The target is 8-oxo-dGTP diphosphatase from Synergistota, possibly one domain of it, and the binder is a 92-residue minibinder.

Target sequence: MSERKKVTAAVIFKNGKVLVAQRSPESSLPNKWEFPGGKMEENETPEDCLKREIQEELNIDIKVKEYLCSSFFDYNHISIELMAYTCEWQSGKLKNNEHQALSWLNPEELRGLDMAPADWPIVEFILKS
Starting binder, the first template: GVVGEVEEILERAARARSPEEVVELMREVVRRLEEAKGEGLSEEEIRRIREYQSEIIEVFIKLAQKVPSPEEKREYKRRMAQAYQEAWMLLQ

Here is the predicted structure of the unmutated complex.
């Protein structure tokens, strides 16, 4: 395995809280919570991917700040790297276009959340950063 | 036991001077957990090990913040996250 599929995750802060999104009941990993984001397209940077996905899913503009960490997982025959970046909400009106639910949590509350397996390593890096 | 071994690794991490050293210490946690596979750790033992892992990450982050190269810092963070994830999965 020489190359992993790149997926992005936005750790979006506002007023000291972090945005999490609940996956729909019809999705893979139904009802699990995650950080919003998505697959990188051909010739797309992680920053461009995050801005595009977050605009589509949440109707807001973000500033992508710092690479936080990666989570690695294999699903069937596909190896994936989920790349997490800290982000700030810049503008727009938050609208839930894709997920079952959205929630703003204090970072310490993340440990009690039923997170998707790929998102768990990101939580510890949030808490210790 | 393995709980005590991971505690000793944390003590070594607290004395580390580079993020590379701490990444390698988390990889040592992985090895010790692999060796302990099947020993039937209690919920309390698992909780203690996860607490030690979290403290090792804290030490790592403080050292990694001092790395001047953004590319090198990102690579250390990737390697630490991978090692942590491996160790975490062994406790499932």
């Amino acid at each position: 395995m020489s190359e992993r599929k790149k997926v992005t995750a936005a750790v979006i802060f506002k007023n000291g809280k972090v945005l999490v999104a609940q996956r729909s009941p019809e999705s893979s990993l139904p009802n699990k919570w995650e950080f919003p984001g998505g697959k990188m397209e051909e010739n797309e940077t992680p920053e461009d991917c995050l801005k595009r996905e977050i605009q589509e899913e949440l109707n807001i503009d973000i500033k992508v700040k710092e690479y936080l960490c990666s989570s690695f997982f294999d699903y069937n025959h596909i190896s994936i790297e989920l790349m997490a970046y800290t982000c700030e909400w810049q503008s727009g009106k938050l609208k839930n276009n894709e997920h079952q639910a959205l929630s703003w949590l204090n970072p310490e509350e993340l440990r009690g959340l039923d997170m998707a397996p790929a998102d768990w390593p990101i939580v510890e890096f949030i808490l210790k950063s | 036991g393995v709980v005590g071994e991971v505690e000793e690794i944390l003590e070594r991490a607290a004395r580390a001077r580079s993020p590379e050293e701490v990444v390698e210490l988390m990889r040592e946690v992985v090895r010790r957990l692999e060796e302990a596979k099947g020993e039937g750790l209690s919920e309390e033992e698992i909780r203690r090990i996860r607490e030690y892992q979290s403290e090792i990450i804290e030490v790592f982050i403080k050292l990694a913040q001092k790395v001047p190269s953004p590319e090198e810092k990102r690579e250390y963070k990737r390697r630490m996250a991978q090692a942590y994830q491996e160790a975490w999965m062994l406790l499932q």

Everything below is computed, not measured: the structures are modelled, and each judgement of better or worse binding is a prediction based on how a model scores the interface.

Round 1 makes R74N + Q85M, two changes on helix 4 of the binder. The sequence containing R74N + Q85M is predicted to bind the target more loosely, so the template stays as it is. In the template, the binder's Gln85 hydrogen-bonds to the target's Ser71 and to the backbone of Phe72, and also lies against Phe72 and Pro121. Met85 keeps Pro121 and adds Pro117, but loses both hydrogen bonds and Phe72. Asn74 still touches the target's Tyr67, as Arg74 does, while the nearby binder residue Lys77 loses its salt bridge with Glu66. A likely reason is that methionine's side chain cannot replace glutamine's hydrogen bonds, though the two changes are not separated here.

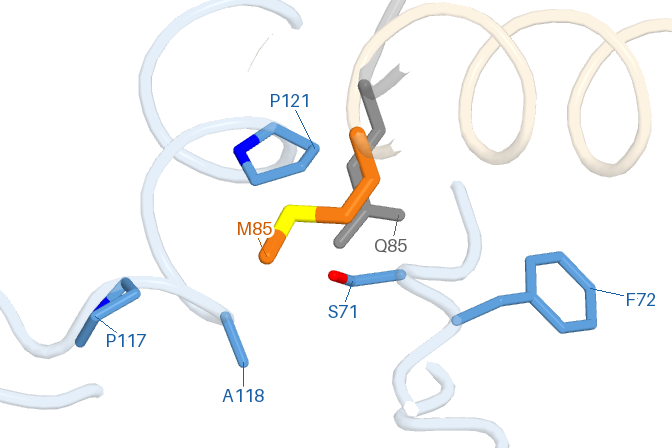
Close-up of Q85M, with the old side chain in gray, the new one in orange and the target's Ser71, Phe72, Pro117, Ala118 and Pro121 in blue. Dashes in these pictures mark polar contacts in a single prediction; the text counts only contacts that most of the models share.

Round 2 makes a single change, M89Q, near the end of helix 4. M89Q is a predicted loss for binding, and a large one; the template is kept. The contacts offer little explanation. Met89 has no lasting contact with the target in the template, and the model does not place Gln89 reliably enough for its surroundings to be read. The change swaps a greasy side chain for a polar one, but how that leads to so large a drop remains open.

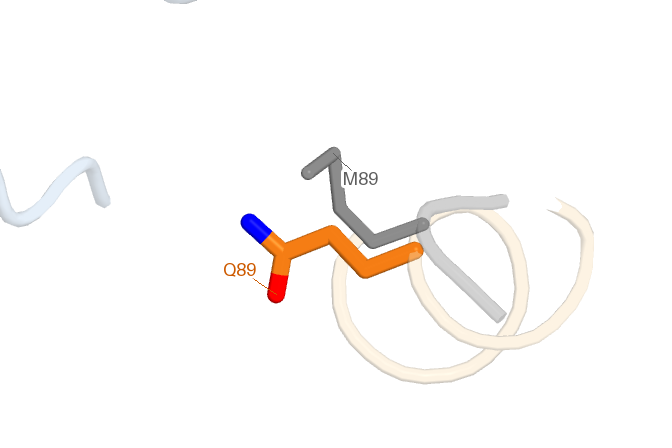
Close-up of M89Q, with no target residue near enough to be drawn.

Round 3 makes F60M + Y84N, one change on helix 3 and one on helix 4. Relative to the template, F60M + Y84N is predicted to bind worse, and the template carries on unchanged. The binder's Tyr84 rests against the target's Pro121 and Glu124; Asn84 loses the proline and keeps only a faint contact with the glutamate. Phe60 has just a marginal contact with the target's Phe125, and Met60 has none that lasts. The binder's Ile61 also loses touch with Ser129. Asparagine is smaller than tyrosine and has no aromatic ring, which may explain part of the loss, but the pair was only tested together.

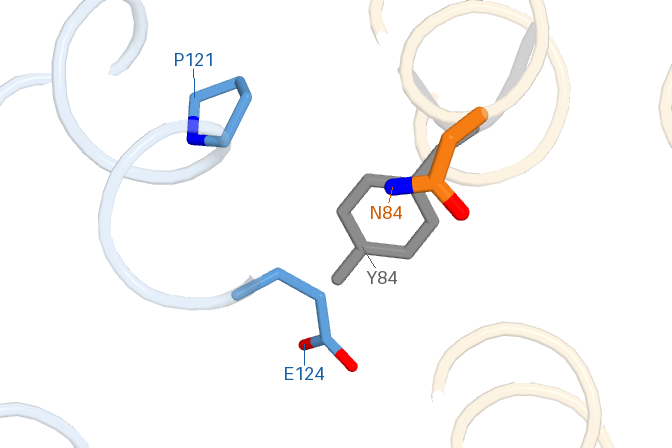
Close-up of Y84N beside the target's Pro121 and Glu124.

Round 4 makes E58K + Q85W. The predicted verdict on E58K + Q85W is strongly reduced binding, so neither change is kept. In the template, the binder's Glu58, on helix 3, forms a salt bridge with the target's Lys128, while Gln85 makes the hydrogen bonds to Ser71 and the Phe72 backbone described above. The model gives neither new side chain a dependable position, so no replacement contacts can be claimed. Lysine at 58 would set positive charge against positive charge, a plausible contributor, although tryptophan at 85 may be equally to blame.

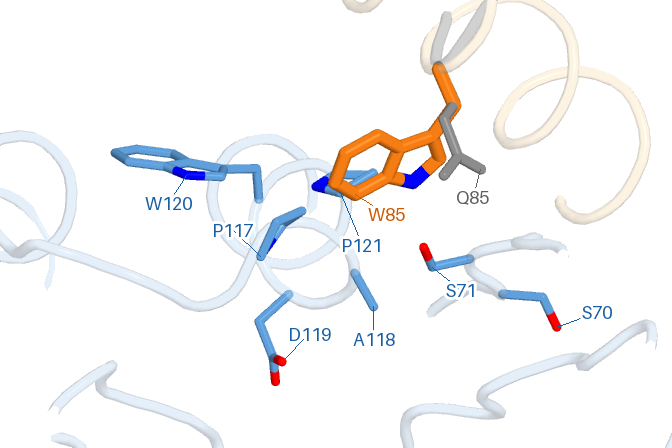
Close-up of Q85W, laid onto the earlier design's pose, near the target's Ser70, Ser71, Pro117, Ala118, Asp119, Trp120 and Pro121.

Round 5 makes S54V + Q82H. The sequence containing S54V + Q82H is predicted to bind the target much more loosely, and the template remains. The binder's Ser54, on helix 3, hydrogen-bonds to the target's Arg111, Glu124 and Lys128, a cluster of charged residues. On helix 4, Gln82 lies against Phe72. Neither Val54 nor His82 is placed with any certainty. Valine has no polar group in its side chain with which to hydrogen-bond, so losing serine's bonds is a reasonable suspect; what the histidine adds to the damage cannot be told.

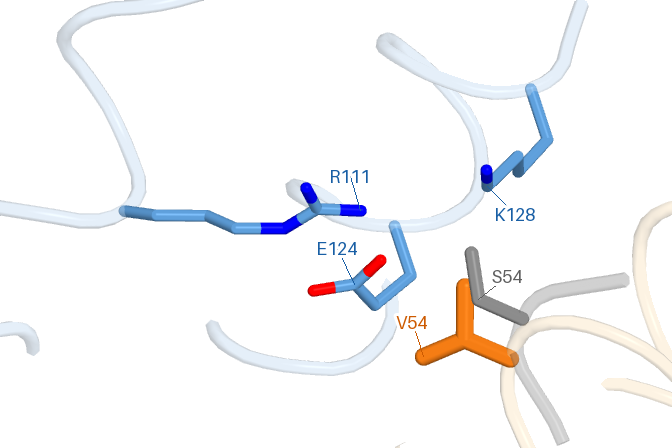
Close-up of S54V beside the target's Arg111, Glu124 and Lys128.

Round 6 makes P19A + E58K. P19A + E58K is a large predicted loss for binding, and the template does not change. The binder's Pro19, on helix 2, has no lasting contact with the target, whereas Glu58 holds its salt bridge with the target's Lys128. The model is unsure of the new positions of both residues. Reversing the charge at 58 probably matters, since lysine would repel Lys128 rather than attract it. Even so, a proline can shape a binder's own fold, so P19A is not cleared of blame.

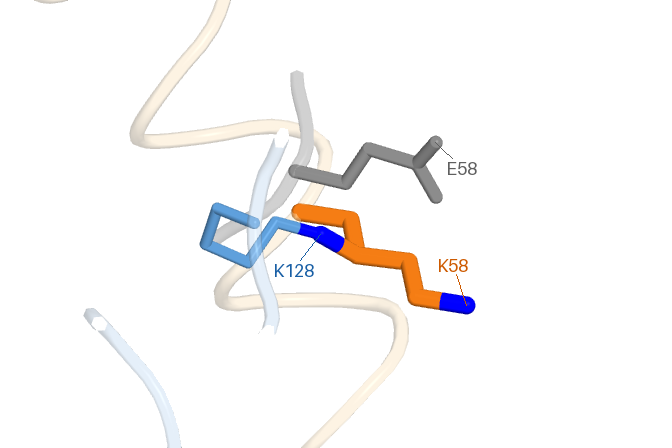
Close-up of E58K beside the target's Lys128.

Round 7 makes I61V + Q85S, trimming one side chain on each of helices 3 and 4. Relative to the template, I61V + Q85S is predicted to bind better, and this pair becomes part of the new template. Ser85 gives up the contacts with the target's Ser71 and Pro121 but keeps the hydrogen bond to the backbone of Phe72 and the contact with that residue. Val61 still meets Ser129, though no longer Lys128. Elsewhere on the binder, Ala81 now reaches the target's Ser70 and Met89 reaches Phe73. Perhaps the smaller side chains let neighbouring residues settle closer, but the gain belongs to the pair.

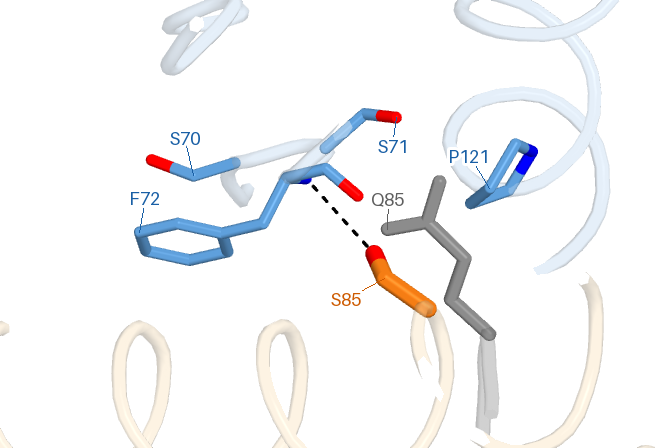
Close-up of Q85S near the target's Ser70, Ser71, Phe72 and Pro121.

Round 8 makes R74Y + S85M on the new template. The predicted verdict on R74Y + S85M is strongly reduced binding, so both changes are dropped. Tyr74 touches the target's Tyr67, just as Arg74 does. At 85, methionine exchanges serine's hydrogen bond and contact at Phe72 for contacts with Phe73 and Pro121. As in round 1, methionine brings greasy contact but no hydrogen bond, which again seems a poor trade at this spot. In both rounds, however, position 74 changes too.

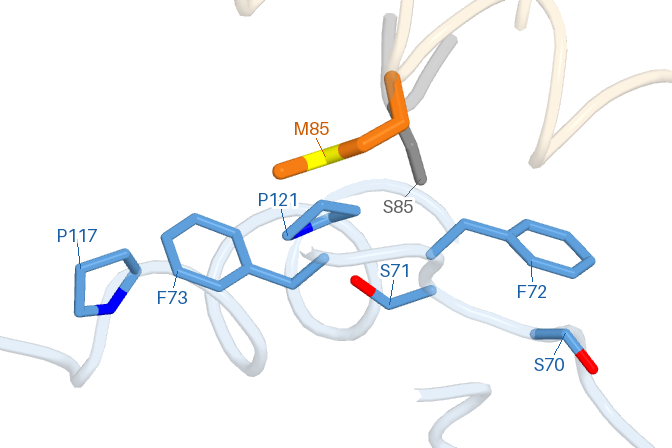
Close-up of S85M near the target's Ser70, Ser71, Phe72, Phe73, Pro117 and Pro121.

Round 9 makes R78V alone, on helix 4. The sequence containing R78V is predicted to bind the target far more loosely, and the template holds. The binder's Arg78 pairs with the target's Glu81 in a salt bridge and lies along Phe72. Val78 keeps Phe72 and gains Tyr67, but the salt bridge is gone. Valine carries no charge, so it leaves Glu81 without its partner, and this is the likeliest reading of the drop. Because only one residue changes, the loss can be assigned to this position.

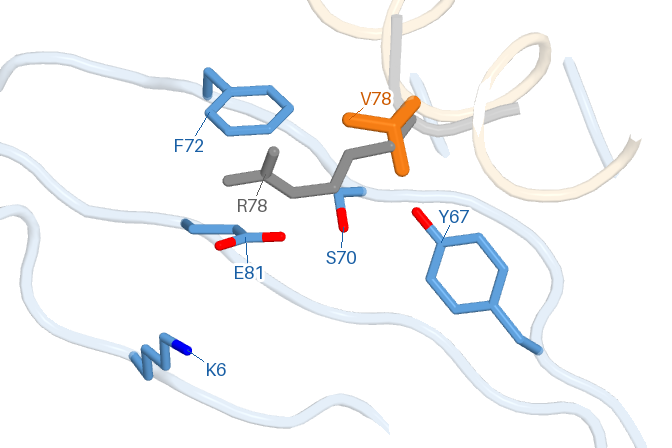
Close-up of R78V near the target's Lys6, Tyr67, Ser70, Phe72 and Glu81.

Round 10 makes W88Y + M89L, two neighbours on helix 4. W88Y + M89L is a large predicted loss for binding, and the template keeps its tryptophan and methionine. The contacts do not account for this. Tyr88 still lies against the target's Trp120, as Trp88 does, and Leu89 still touches Phe73, as Met89 does. Both replacements are modest in chemical terms, aromatic for aromatic and greasy for greasy, so the case is a useful warning that a preserved contact list does not guarantee a preserved prediction.

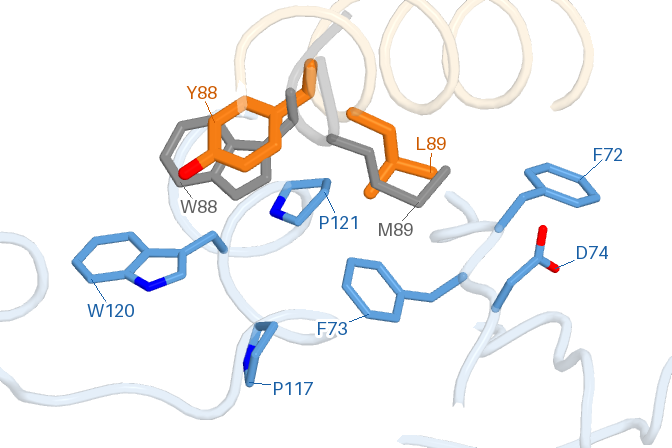
Close-up of W88Y + M89L near the target's Phe72, Phe73, Asp74, Pro117, Trp120 and Pro121.

Round 11 makes V61I + W88R. Relative to the template, V61I + W88R is predicted to bind much worse, so valine and tryptophan stay. Here too the contacts give no clue. Ile61 touches the target's Phe125, Lys128 and Ser129, more than the Ser129 that Val61 reaches, and Arg88 still meets Trp120. On paper nothing is lost and something is gained. Which of the two changes does the harm, or whether they clash only in combination, cannot be decided from this round.

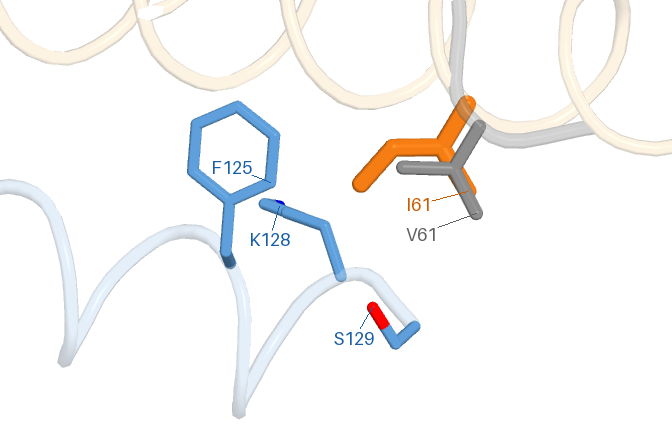
Close-up of V61I beside the target's Phe125, Lys128 and Ser129.

Round 12 makes R78Q + Y84H. The predicted verdict on R78Q + Y84H is strongly reduced binding, and the template stands. His84 keeps both of Tyr84's contacts, with the target's Pro121 and Glu124. Gln78, by contrast, loses the salt bridge with Glu81 and the contact with Phe72, touching Tyr67 instead. The binder's Met89 picks up Asp74. Glutamine is polar but uncharged, so the missing charge pair probably contributes, in line with R78V in round 9; a share for the histidine cannot be excluded.

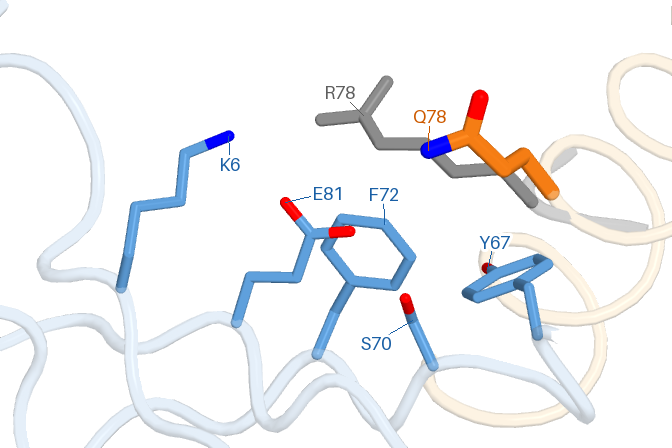
Close-up of R78Q near the target's Lys6, Tyr67, Ser70, Phe72 and Glu81.

Round 13 makes A81L + W88Y. The sequence containing A81L + W88Y is predicted to bind the target far more loosely, and neither change is adopted. The binder's Ala81 sits against the target's Ser70 and Phe125. Leu81 keeps Phe125, swaps Ser70 for Cys69 and Pro121, and the binder's Phe60 gains Phe125. Against that, Ile57 loses Phe125, and Lys77 loses both its contact with Tyr67 and its hydrogen bond to that residue's backbone. Leucine's extra bulk may push the helices out of place, while Tyr88 keeps its hold on Trp120.

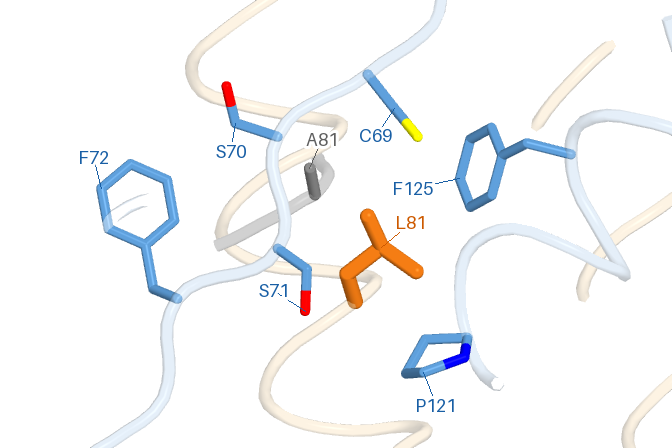
Close-up of A81L near the target's Cys69, Ser70, Ser71, Phe72, Pro121 and Phe125.

Round 14 makes A81G + L90A, both on helix 4. A81G + L90A is a predicted gain for binding, and the template now carries both. Gly81 has only glancing contact with the target's Ser70, Phe72 and Phe125, and position 90 has no lasting contact before or after. The new contacts appear nearby: the binder's Phe60 now lies against Phe125, and Ser85 adds a hydrogen bond to Ser71. Glycine's lack of a side chain may make room for this closer fit, though L90A could also play a part.

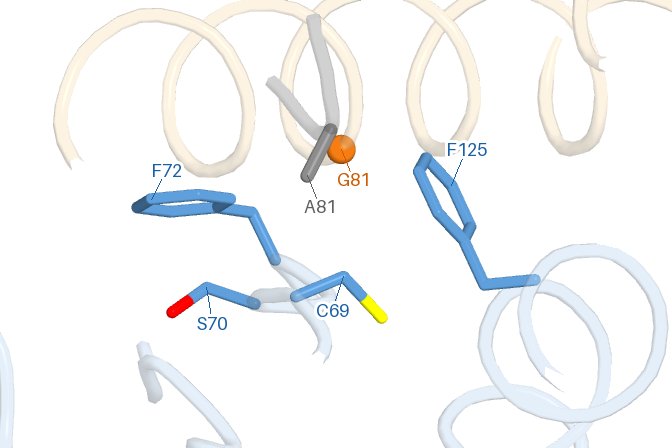
Close-up of A81G near the target's Cys69, Ser70, Phe72 and Phe125.

Round 15 makes W88R alone, this time on the template with Gly81 and Ala90. Relative to the template, W88R is predicted to bind better, and it is carried forward. Arg88 keeps the contact with the target's Trp120 and adds Pro121, while the binder's Val61 gains Phe125. Arginine's long, flexible side chain may help it span both target residues. In round 11 the same arginine, paired with V61I on an earlier template, touched only Trp120, so the benefit may depend on its surroundings.

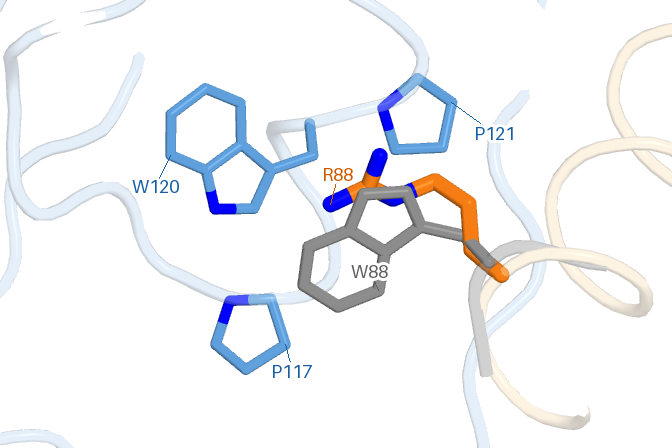
Close-up of W88R near the target's Pro117, Trp120 and Pro121.

Round 16 makes R50L + R74E. The predicted verdict on R50L + R74E is essentially unchanged binding, so the template is left alone. The binder's residue 50, on helix 3, has no lasting contact with the target as arginine or as leucine. Arg74 touches the target's Tyr67 and hydrogen-bonds to Tyr85; Glu74 keeps the first and loses the second. That hydrogen bond may therefore be worth little, unless R50L quietly offsets its loss.

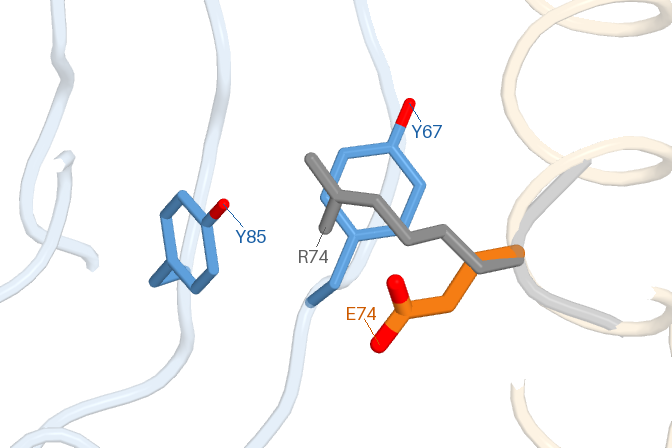
Close-up of R74E beside the target's Tyr67 and Tyr85.

Round 17 makes E58W alone. The sequence containing E58W is predicted to bind the target far more loosely, and the template keeps its glutamate. Trp58 still lies against the target's Lys128, but the salt bridge is gone. The binder's Arg78 gains Tyr67, and Val61 loses Phe125. Tryptophan is large but uncharged, so it can cover the lysine without balancing its charge, which is probably the heart of the problem.

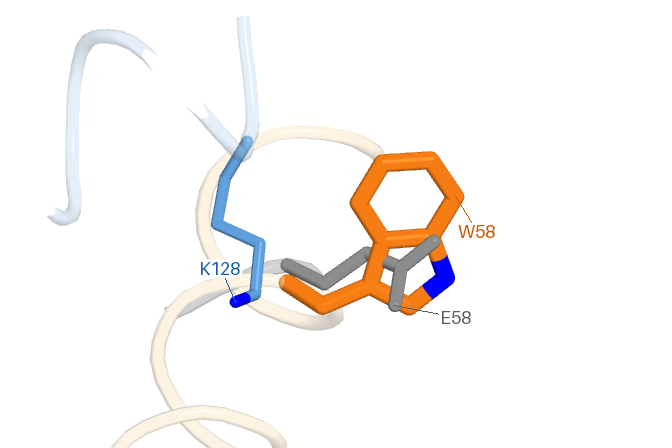
Close-up of E58W beside the target's Lys128.

The best design overall is the template from round 15, which carries I61V, A81G, Q85S, W88R and L90A and is predicted to bind far better than the starting binder.

Final binder sequence: GVVGEVEEILERAARARSPEEVVELMREVVRRLEEAKGEGLSEEEIRRIREYQSEIIEVFVKLAQKVPSPEEKREYKRRMGQAYSEARMALQ

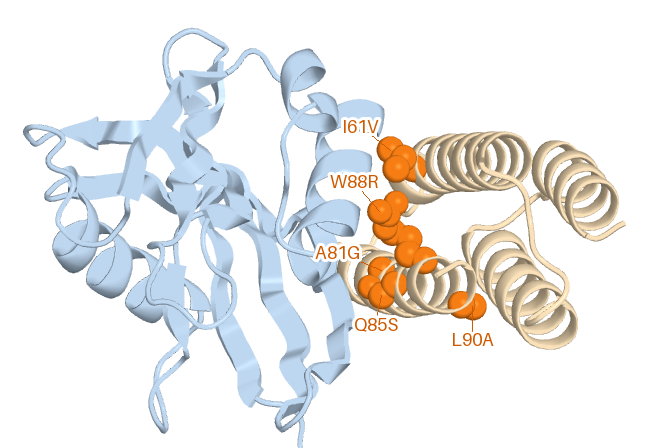
The whole final complex, with the target in pale blue, the binder in pale orange and the side chains that differ from the start as orange spheres.

What the predictions favor for this target is a pair of binder helices with charged and polar side chains at a few fixed points and small ones between them. The clearest requirements are two charges. Position 58 wants a negative side chain facing the target's Lys128, and position 78 wants a positive one facing Glu81; uncharged replacements made alone at either place cost a great deal in the predictions, even where other contacts survive.

Position 85 favors a small polar side chain that can hydrogen-bond to the backbone of Phe72. Serine arrives with a gain, while methionine twice and tryptophan once arrive with losses, always alongside another change. Position 54 probably wants its serine, among Arg111, Glu124 and Lys128, but that rests on one paired test. Position 84 seems to suit tyrosine against Pro121 and Glu124, with the same caution.

Position 81 appears to prefer very little side chain: glycine comes with a gain and leucine with a loss, each in a pair. Position 61 does well as valine, though it too was only changed in company. Position 88 accepts arginine against Trp120 and Pro121 in the final setting, and position 89 should stay methionine, since glutamine alone is costly there. Position 74 looks more forgiving, as even glutamate leaves the prediction about level.

The things to avoid are removing or reversing a charge that has a partner, giving up the hydrogen bond at Phe72 for greasy bulk, and crowding position 81. It is also unwise to judge a change by its contact list alone, since rounds 10 and 11 keep their contacts and still fall far behind.